The target is thioredoxin from fabids.

Target sequence: MSQAPLFSSIHRYAIIEINEIQFNDTVLKANCPVLVEFVANWCSPCRLISPTIESLAQEYEDRLTVAKIDHDANPRLIEEYKVYGLPTLIHFKNGQEVPESRREGAITKVKLKDYVDALLESISVS

Starting binder: QIIARKLFALLRKKYPYDFEVSLKEDEDGDPYIELDVTFIDKNGKEKRYRFKMYKNFYKDDDDLIEIAEQEVEEMDKHFNQ

The predicted pose of the binder on its target:
Amino acid sequence: MSQAPLFSSIHRYAIIEINEIQFNDTVLKANCPVLVEFVANWCSPCRLISPTIESLAQEYEDRLTVAKIDHDANPRLIEEYKVYGLPTLIHFKNGQEVPESRREGAITKVKLKDYVDALLESISVS
Amino acid sequence: QIIARKLFALLRKKYPYDFEVSLKEDEDGDPYIELDVTFIDKNGKEKRYRFKMYKNFYKDDDDLIEIAEQEVEEMDKHFNQ
Repeated sequence: MSQAPLFSSIHRYAIIEINEIQFNDTVLKANCPVLVEFVANWCSPCRLISPTIESLAQEYEDRLTVAKIDHDANPRLIEEYKVYGLPTLIHFKNGQEVPESRREGAITKVKLKDYVDALLESISVS
Repeated sequence: QIIARKLFALLRKKYPYDFEVSLKEDEDGDPYIELDVTFIDKNGKEKRYRFKMYKNFYKDDDDLIEIAEQEVEEMDKHFNQ
């Protein structure tokens, strides 16, 4: 019937906004790698990187889940993972933070793609 | 090191918060300003934020300093308005 589904079935990407209650099931129990982005609405570097993260989420949608967490609304996660940088990217795989996966600040699209490609290829897992 | 010292001096004059400002390089050799801010908000809760601001993302040092000051201003408005 409709040629232009206006619903999530067209945009199954995307960036999933989650909170502390959803973290275990969405990130730790995920069957695929999860890139977690910690942000805040007032954070201008977070806004600078946002279009690049959205583009990446669409490009990698079948290989990677991208989850966005509001830093100020989720203090237990911030304390547990000691996330003080804004924005901060952390990669999770097999229920664990991947060692050396943290990236802070608004980084270039080139650096971001290199970062994600290396993590998906599991080159840095060992 | 002049950029980090200049930013620190500007921020210290405007806000009573604890600032640490340093010029660093990442593992690729790309320079950035690290701005670490610690303060007690209006509800008595201690807050800490760190901003890594890559120099090549901005036109020049003055542009980076201006954006860094704006970032602290937005933070201040959010927590202490």

Every structure and effect described here was computed, and none was measured.

The first candidate put tryptophan in place of the binder's Phe51, a strand residue that rested against the target's Trp42 and Leu86. According to the prediction, this made the binder worse at holding the target, so the starting design remained the baseline. The larger ring met the target's Pro45 instead, and probably did not fit the space that phenylalanine had filled.

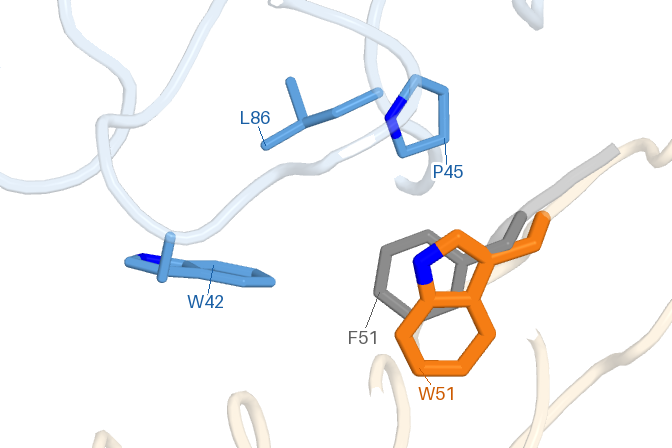
Tryptophan in place of Phe51, with the old side chain gray, the new one orange, and the target's Trp42, Pro45 and Leu86 blue. Throughout, dashed lines are the polar contacts of just the one model drawn; the text follows the consensus of the predictions, so the two can differ.

Next came asparagine in place of the binder's Asp26, which formed a salt bridge with the target's Lys111. The variant showed essentially unchanged predicted binding and was set aside. Asn26 only grazed the target's Arg103. The lost bridge may have been dispensable because the binder's Asp28 and Asp30 also paired with Lys111.

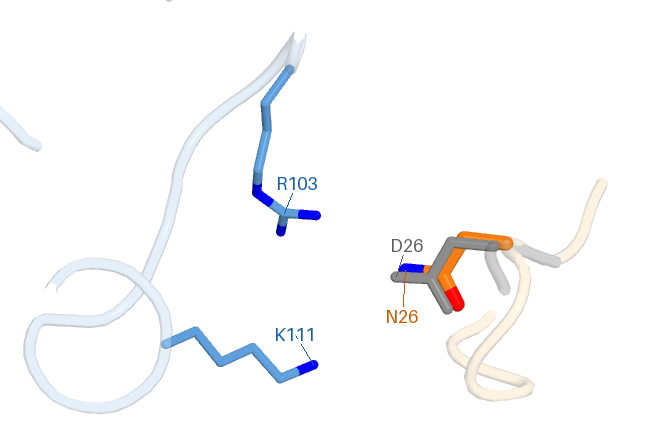
Asparagine in place of Asp26, with the target's Arg103 and Lys111.

One candidate combined tyrosine in place of the binder's Glu27, methionine in place of Tyr49, tyrosine in place of Lys52 and proline in place of Phe79. On the target, Glu27 had brushed Arg103, Lys52 had touched Glu104 and Phe79 had touched Trp42, while Tyr49 had met Trp42, His71 and Leu86 and hydrogen-bonded to Asp72. Predicted affinity declined sharply. The complex could not be modelled reliably, and no single edit could be blamed.

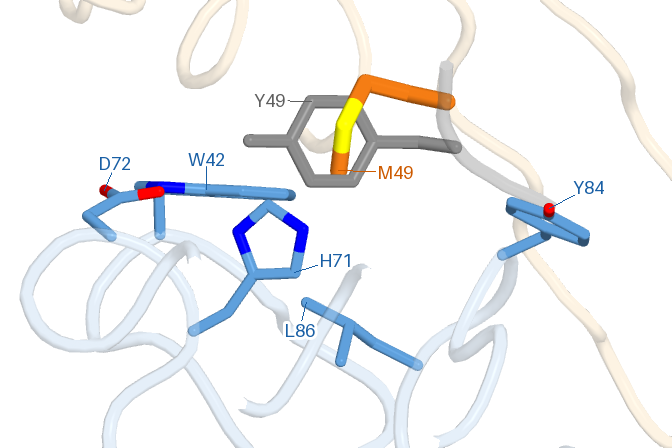
Methionine in place of Tyr49, with the target's Trp42, His71, Asp72, Tyr84 and Leu86.

Another combination put methionine in place of the binder's Glu27, tyrosine in place of both Phe51 and Phe57, and leucine in place of Met75. Phe57, in a loop, had lain against the target's Leu48, Ala106 and Thr108, and the helical Met75 against its Trp42. Predicted binding after these edits was weaker. Tyr57 gained a hydrogen bond to the backbone of the target's Ile107 but left Leu48, Tyr51 and Leu75 made only faint contact, and Met27 made none that lasted. Looser hydrophobic packing may have outweighed the new bond.

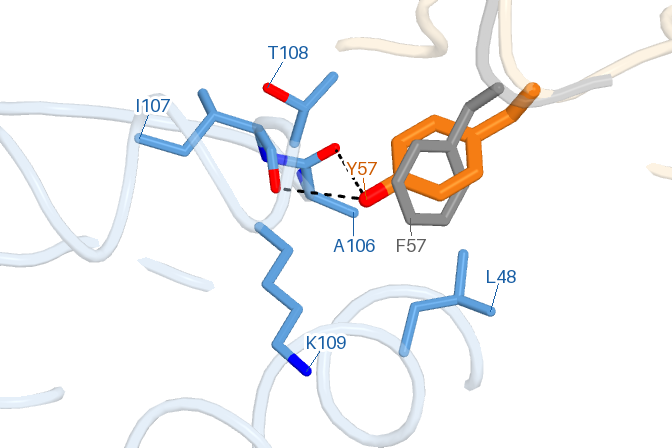
Tyrosine in place of Phe57, with the target's Leu48, Ala106, Ile107 and Thr108.

The next candidate had leucine in place of the binder's Tyr49, aspartate in place of Asn56, glutamate in place of Gln70 and tyrosine in place of Phe79. Tyr49 and Phe79 had both touched the target's Trp42, whereas Asn56 and Gln70 had no stable partners. Given these edits, the model expected improved binding, and all four entered the baseline.

Leu49 kept the target's Trp42 and Leu86 but gave up His71 and the hydrogen bond to Asp72. Tyr79 supplied its own bond to Asp72 while staying against Trp42. Asp56 reached the target's Thr108, Glu70 remained unpaired, and the binder's Lys52 gained a salt bridge with the target's Glu104. The benefit could not be assigned to any one edit.

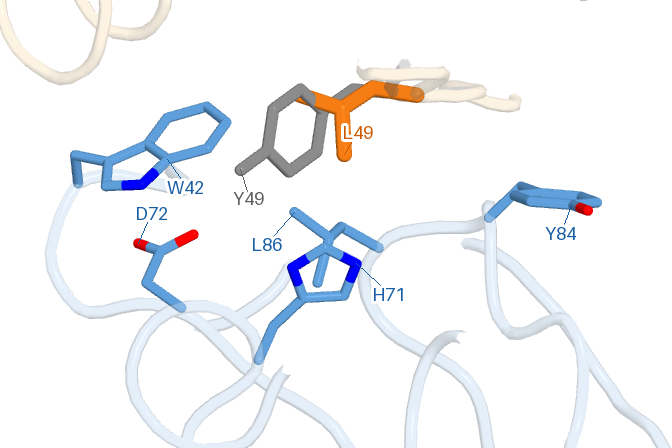
Leucine in place of Tyr49, with the target's Trp42, His71, Asp72, Tyr84 and Leu86.

Tyrosine in place of the binder's Lys52, the strand residue now paired with the target's Glu104, was then tried alone. According to the prediction, it made the binder far worse at holding the target. No dependable arrangement of the complex emerged, though removing the positive charge beside Glu104 was a plausible cause.

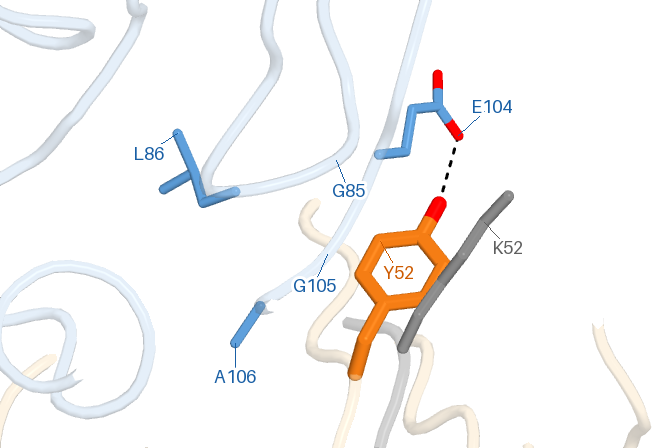
Tyrosine in place of Lys52, with the target's Leu86, Glu104, Gly105 and Ala106.

Phenylalanine in place of the same Lys52 followed. This variant showed greatly reduced predicted binding. The ring lay against the target's Glu104 and Gly105, but such contact apparently could not replace a salt bridge.

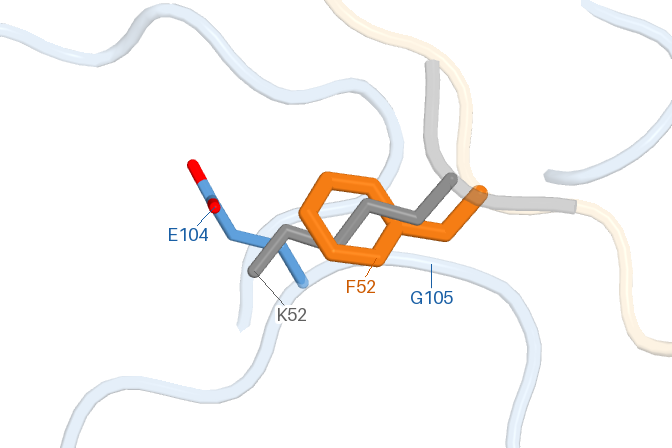
Phenylalanine in place of Lys52, with the target's Glu104 and Gly105.

Tryptophan in place of Lys52 was also tested. Predicted affinity declined steeply, and the binder could not be placed with any certainty. Taken together, the aromatic edits suggested that this position needed lysine's charge, its slim flexible shape, or both. The baseline kept Lys52.

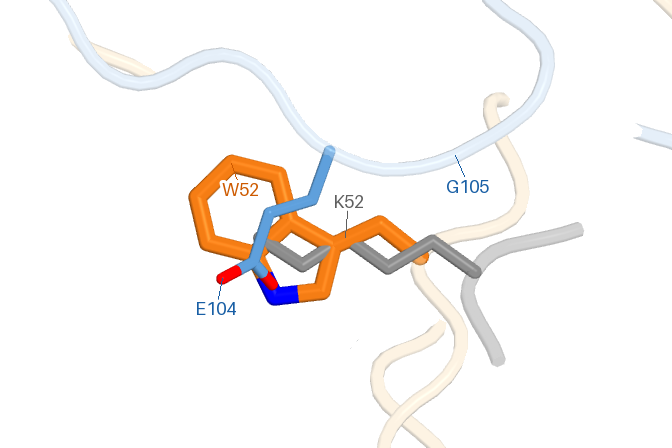
Tryptophan in place of Lys52, with the target's Glu104 and Gly105.

Farther along the strand came tryptophan in place of the binder's Tyr54, which skimmed the target's Glu104, Ala106, Ile107 and Lys111. Predicted binding after this edit was weaker. Trp54 settled against the target's Gly105, Ala106 and Ile107, while the binder's Asp56 lost the target's Thr108. The contacts did not clearly explain the decline.

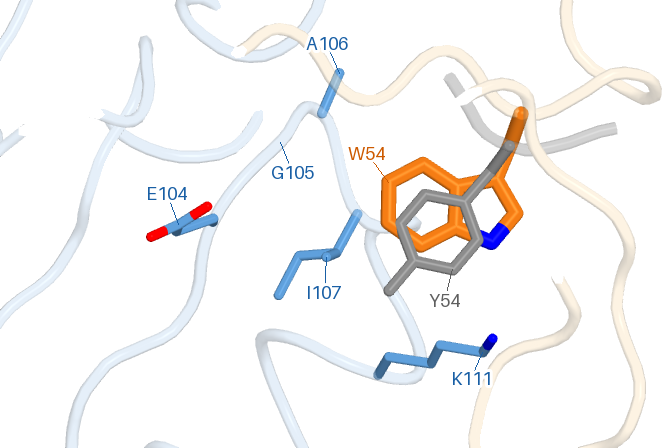
Tryptophan in place of Tyr54, with the target's Glu104, Gly105, Ala106, Ile107 and Lys111.

The following candidate put leucine in place of the binder's Arg50. This strand residue made backbone hydrogen bonds with the target's Tyr84 and Leu86, leaned on Tyr84 and formed a salt bridge with Glu104. Given leucine, the model expected diminished binding. The backbone bonds and the Tyr84 contact survived, pointing to the missing salt bridge as the likely cost.

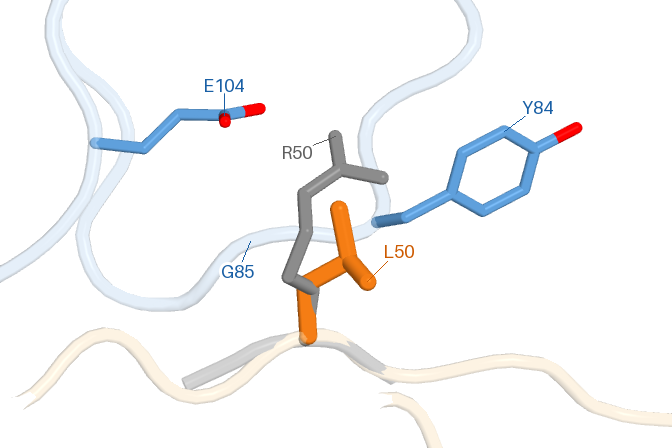
Leucine in place of Arg50, with the target's Tyr84, Gly85 and Glu104.

Glutamate in place of the binder's lightly engaged Tyr54 came next. According to the prediction, it made the binder no better or worse at holding the target, and it was not kept. Glu54 formed salt bridges with the target's Arg103 and Lys111, and the binder's Asp56 also reached Lys111. However, the binder's Asp26 and Asp28 lost that lysine, and its Glu34 came near the target's like-charged Glu104. The gains and losses may have cancelled.

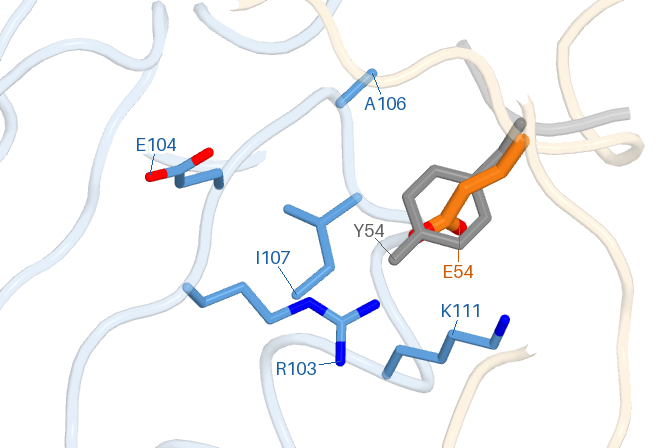
Glutamate in place of Tyr54, with the target's Arg103, Glu104 and Lys111.

On the binder's second helix, asparagine went in place of Glu71, which touched the target's Ser44 and Pro45 and hydrogen-bonded to the side chain and backbone of Ser44. The variant showed improved predicted binding and became the baseline. Asn71 kept only Pro45, but the binder's Glu74 took up a bond to the Ser44 backbone, and its Tyr54 and Phe57 met the target's Lys111 and Thr108, respectively. A shorter, neutral side chain may have let the helix sit more comfortably.

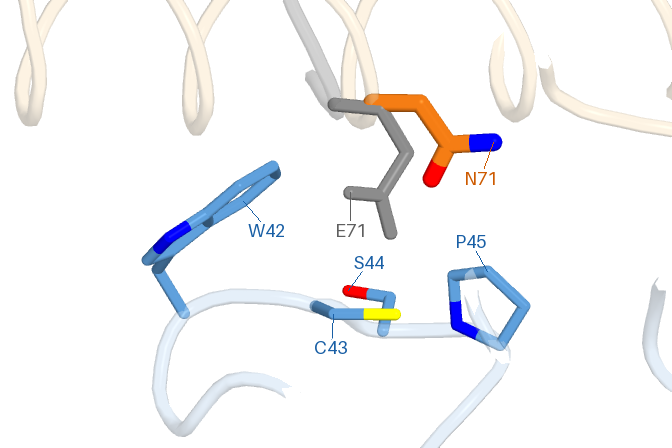
Asparagine in place of Glu71, with the target's Trp42, Cys43, Ser44 and Pro45.

Tryptophan in place of the binder's Tyr54 was tried again on this baseline, where the tyrosine touched the target's Ile107 and Lys111. Predicted affinity held roughly steady, and tyrosine stayed. Trp54 again covered the target's Gly105, Ala106 and Ile107, and the binder's Phe51 gained contacts, but its Glu27, Asp56 and Asn71 lost theirs. In neither setting did the larger ring bring a net benefit.

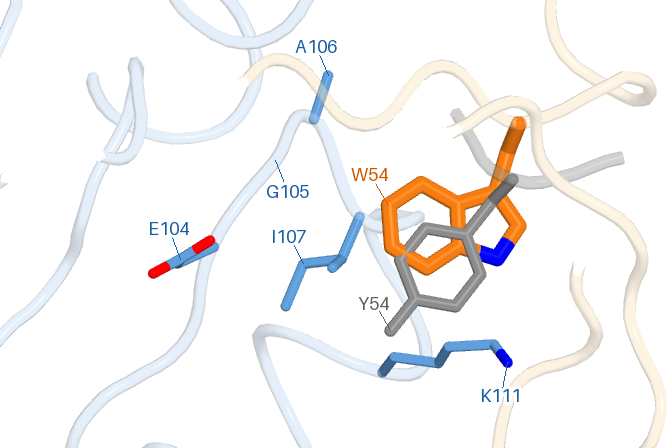
Tryptophan in place of Tyr54, with the target's Gly105, Ala106, Ile107 and Lys111.

Another candidate put valine in place of the binder's Tyr17, a loop residue with no lasting hold on the target. Predicted binding after the edit was much weaker. Val17 made no stable contact either, and contacts elsewhere shifted in both directions. These did not explain so large a loss, though tyrosine may have supported the binder's own fold.

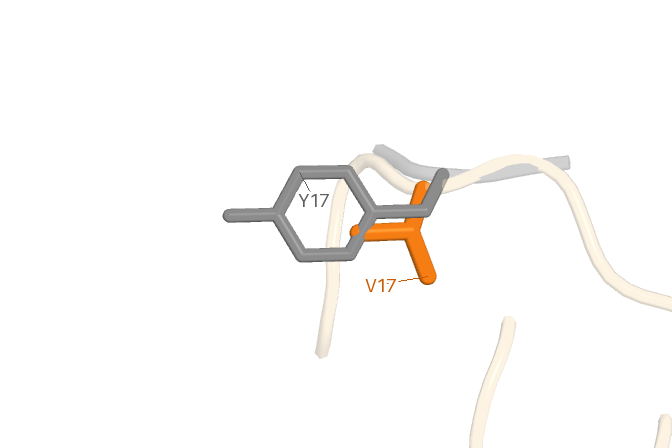
Valine in place of Tyr17, with the old binder laid onto the new pose and no target residue close enough to draw.

Serine was then tried in place of the binder's Asn71, which rested on the target's Pro45. Given serine, the model expected greatly diminished binding. Ser71 only brushed the target's Trp42, Ser44 and Pro45, and was probably too short to fill the space.

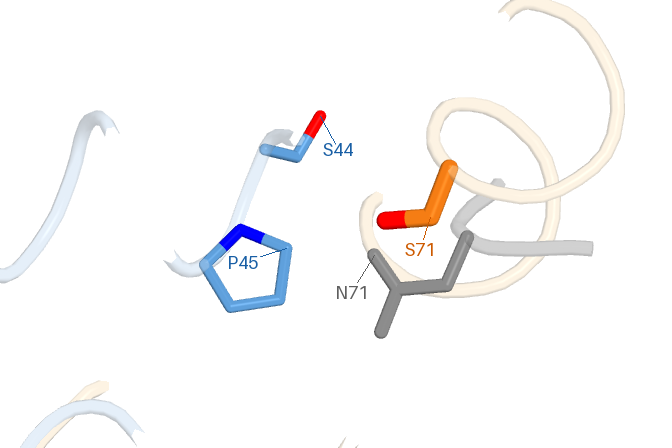
Serine in place of Asn71, with the target's Ser44 and Pro45.

Next was proline in place of the binder's Tyr79, which touched the target's Trp42 and hydrogen-bonded to its Asp72. According to the prediction, this made the binder far worse at holding the target, and no reliable complex was obtained. Proline lacks both the aromatic ring and the hydroxyl, and it may also have distorted the helix.

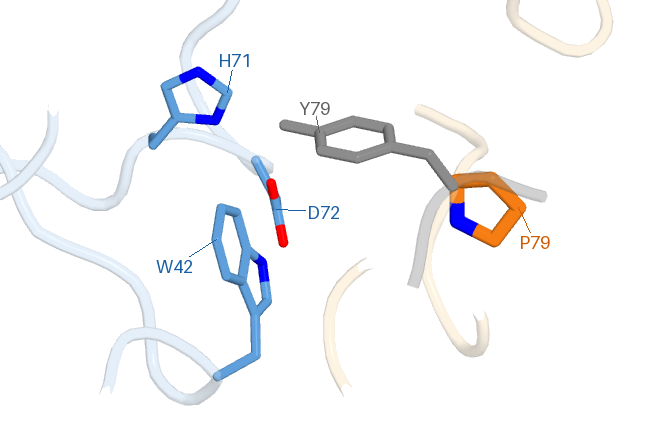
Proline in place of Tyr79, with the target's Trp42, His71 and Asp72.

Tryptophan went in place of the binder's Asn71, beside the target's Pro45. The variant showed reduced predicted binding. Trp71 reached the target's Trp42 as well as Pro45, but the binder's Phe51 lost Trp42 and its Lys52 lost the salt bridge to Glu104. The bulky ring seemed to gain contact at the expense of other residues.

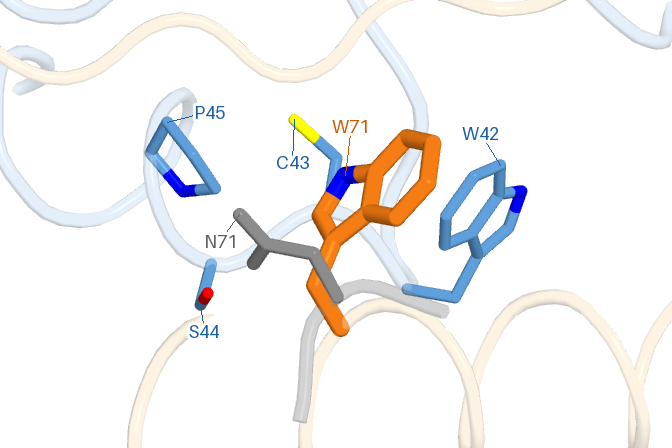
Tryptophan in place of Asn71, with the target's Trp42, Cys43, Ser44 and Pro45.

Glutamine was tried in place of the binder's Arg50, the partner of the target's Tyr84, Leu86 and Glu104. Predicted affinity declined sharply. Gln50 held on to Tyr84 but lost both the Glu104 salt bridge and the backbone bond to Leu86. As with leucine, the missing charge probably mattered, and the weakened backbone pairing may have added to the loss.

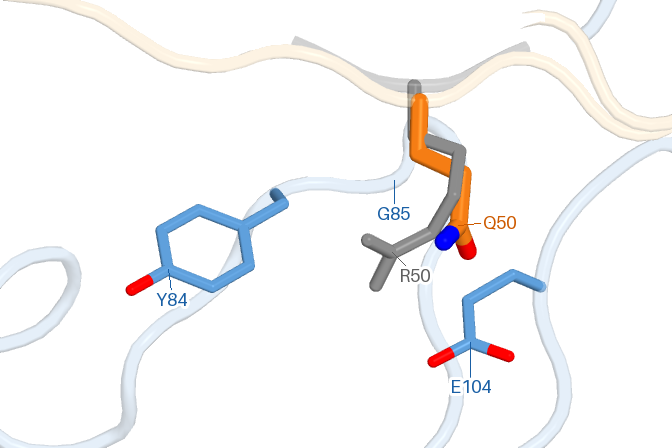
Glutamine in place of Arg50, with the target's Tyr84, Gly85 and Glu104.

Isoleucine went in place of the binder's Leu64, a residue of the second helix with no stable target contact. Predicted binding after this edit was stronger, and it joined the baseline. Ile64 also stayed clear of the target. Elsewhere, the binder's Phe51 met the target's Leu86, its Ile67 met Leu48, and its Asp56 paired with Lys111 as Asp26, Asp28 and Tyr54 let go of that lysine. The effect was presumably indirect, perhaps through altered packing within the binder.

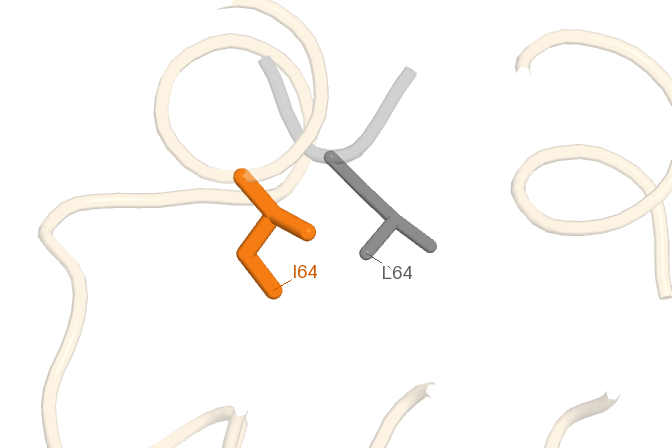
Isoleucine in place of Leu64, with no target residue close enough to draw.

That candidate was the best overall, with predicted binding far better than at the start and a confidently modelled interface. It carried Leu49, Asp56, Ile64, Glu70, Asn71 and Tyr79.

Final binder: QIIARKLFALLRKKYPYDFEVSLKEDEDGDPYIELDVTFIDKNGKEKRLRFKMYKDFYKDDDDIIEIAEENVEEMDKHYNQ

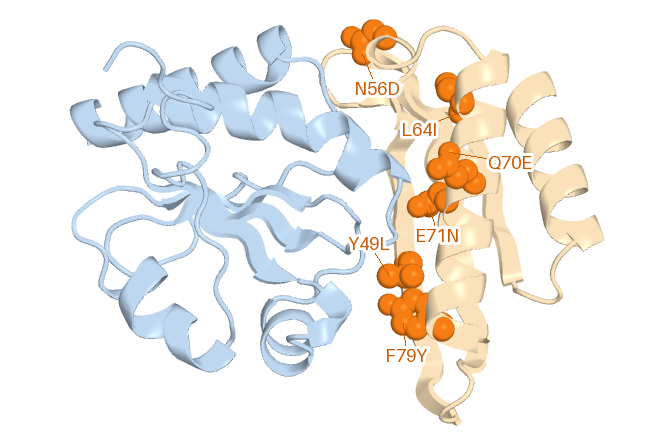
The whole final complex, with the target pale blue, the binder pale orange and the side chains that differ from the start as orange spheres.

For this target, the predictions favored a binder that surrounded the target's Trp42 with hydrophobic and aromatic side chains, here Leu49, Phe51, Met75, His78 and Tyr79, the last two also hydrogen-bonding to the target's Asp72. The binder's Phe57 and Ile67 covered the target's Leu48. Along the binder's strand, the predictions favored backbone pairing with the target's Tyr84 and Leu86, and the long, positive Arg50 and Lys52 facing its Glu104. The binder's acidic Asp30 and Asp56 met the target's Lys111, and Glu70 met its Arg47, although the partners of Lys111 appeared interchangeable.

At binder position 71, the predictions favored the medium-sized, neutral asparagine against the target's Ser44 and Pro45, over glutamate, serine or tryptophan. Away from the interface, they favored keeping Tyr17 and using isoleucine at 64. They argued against uncharged replacements at 50, aromatic rings at 52, proline at 79 and tryptophan at 51, and gave no reason to enlarge Tyr54.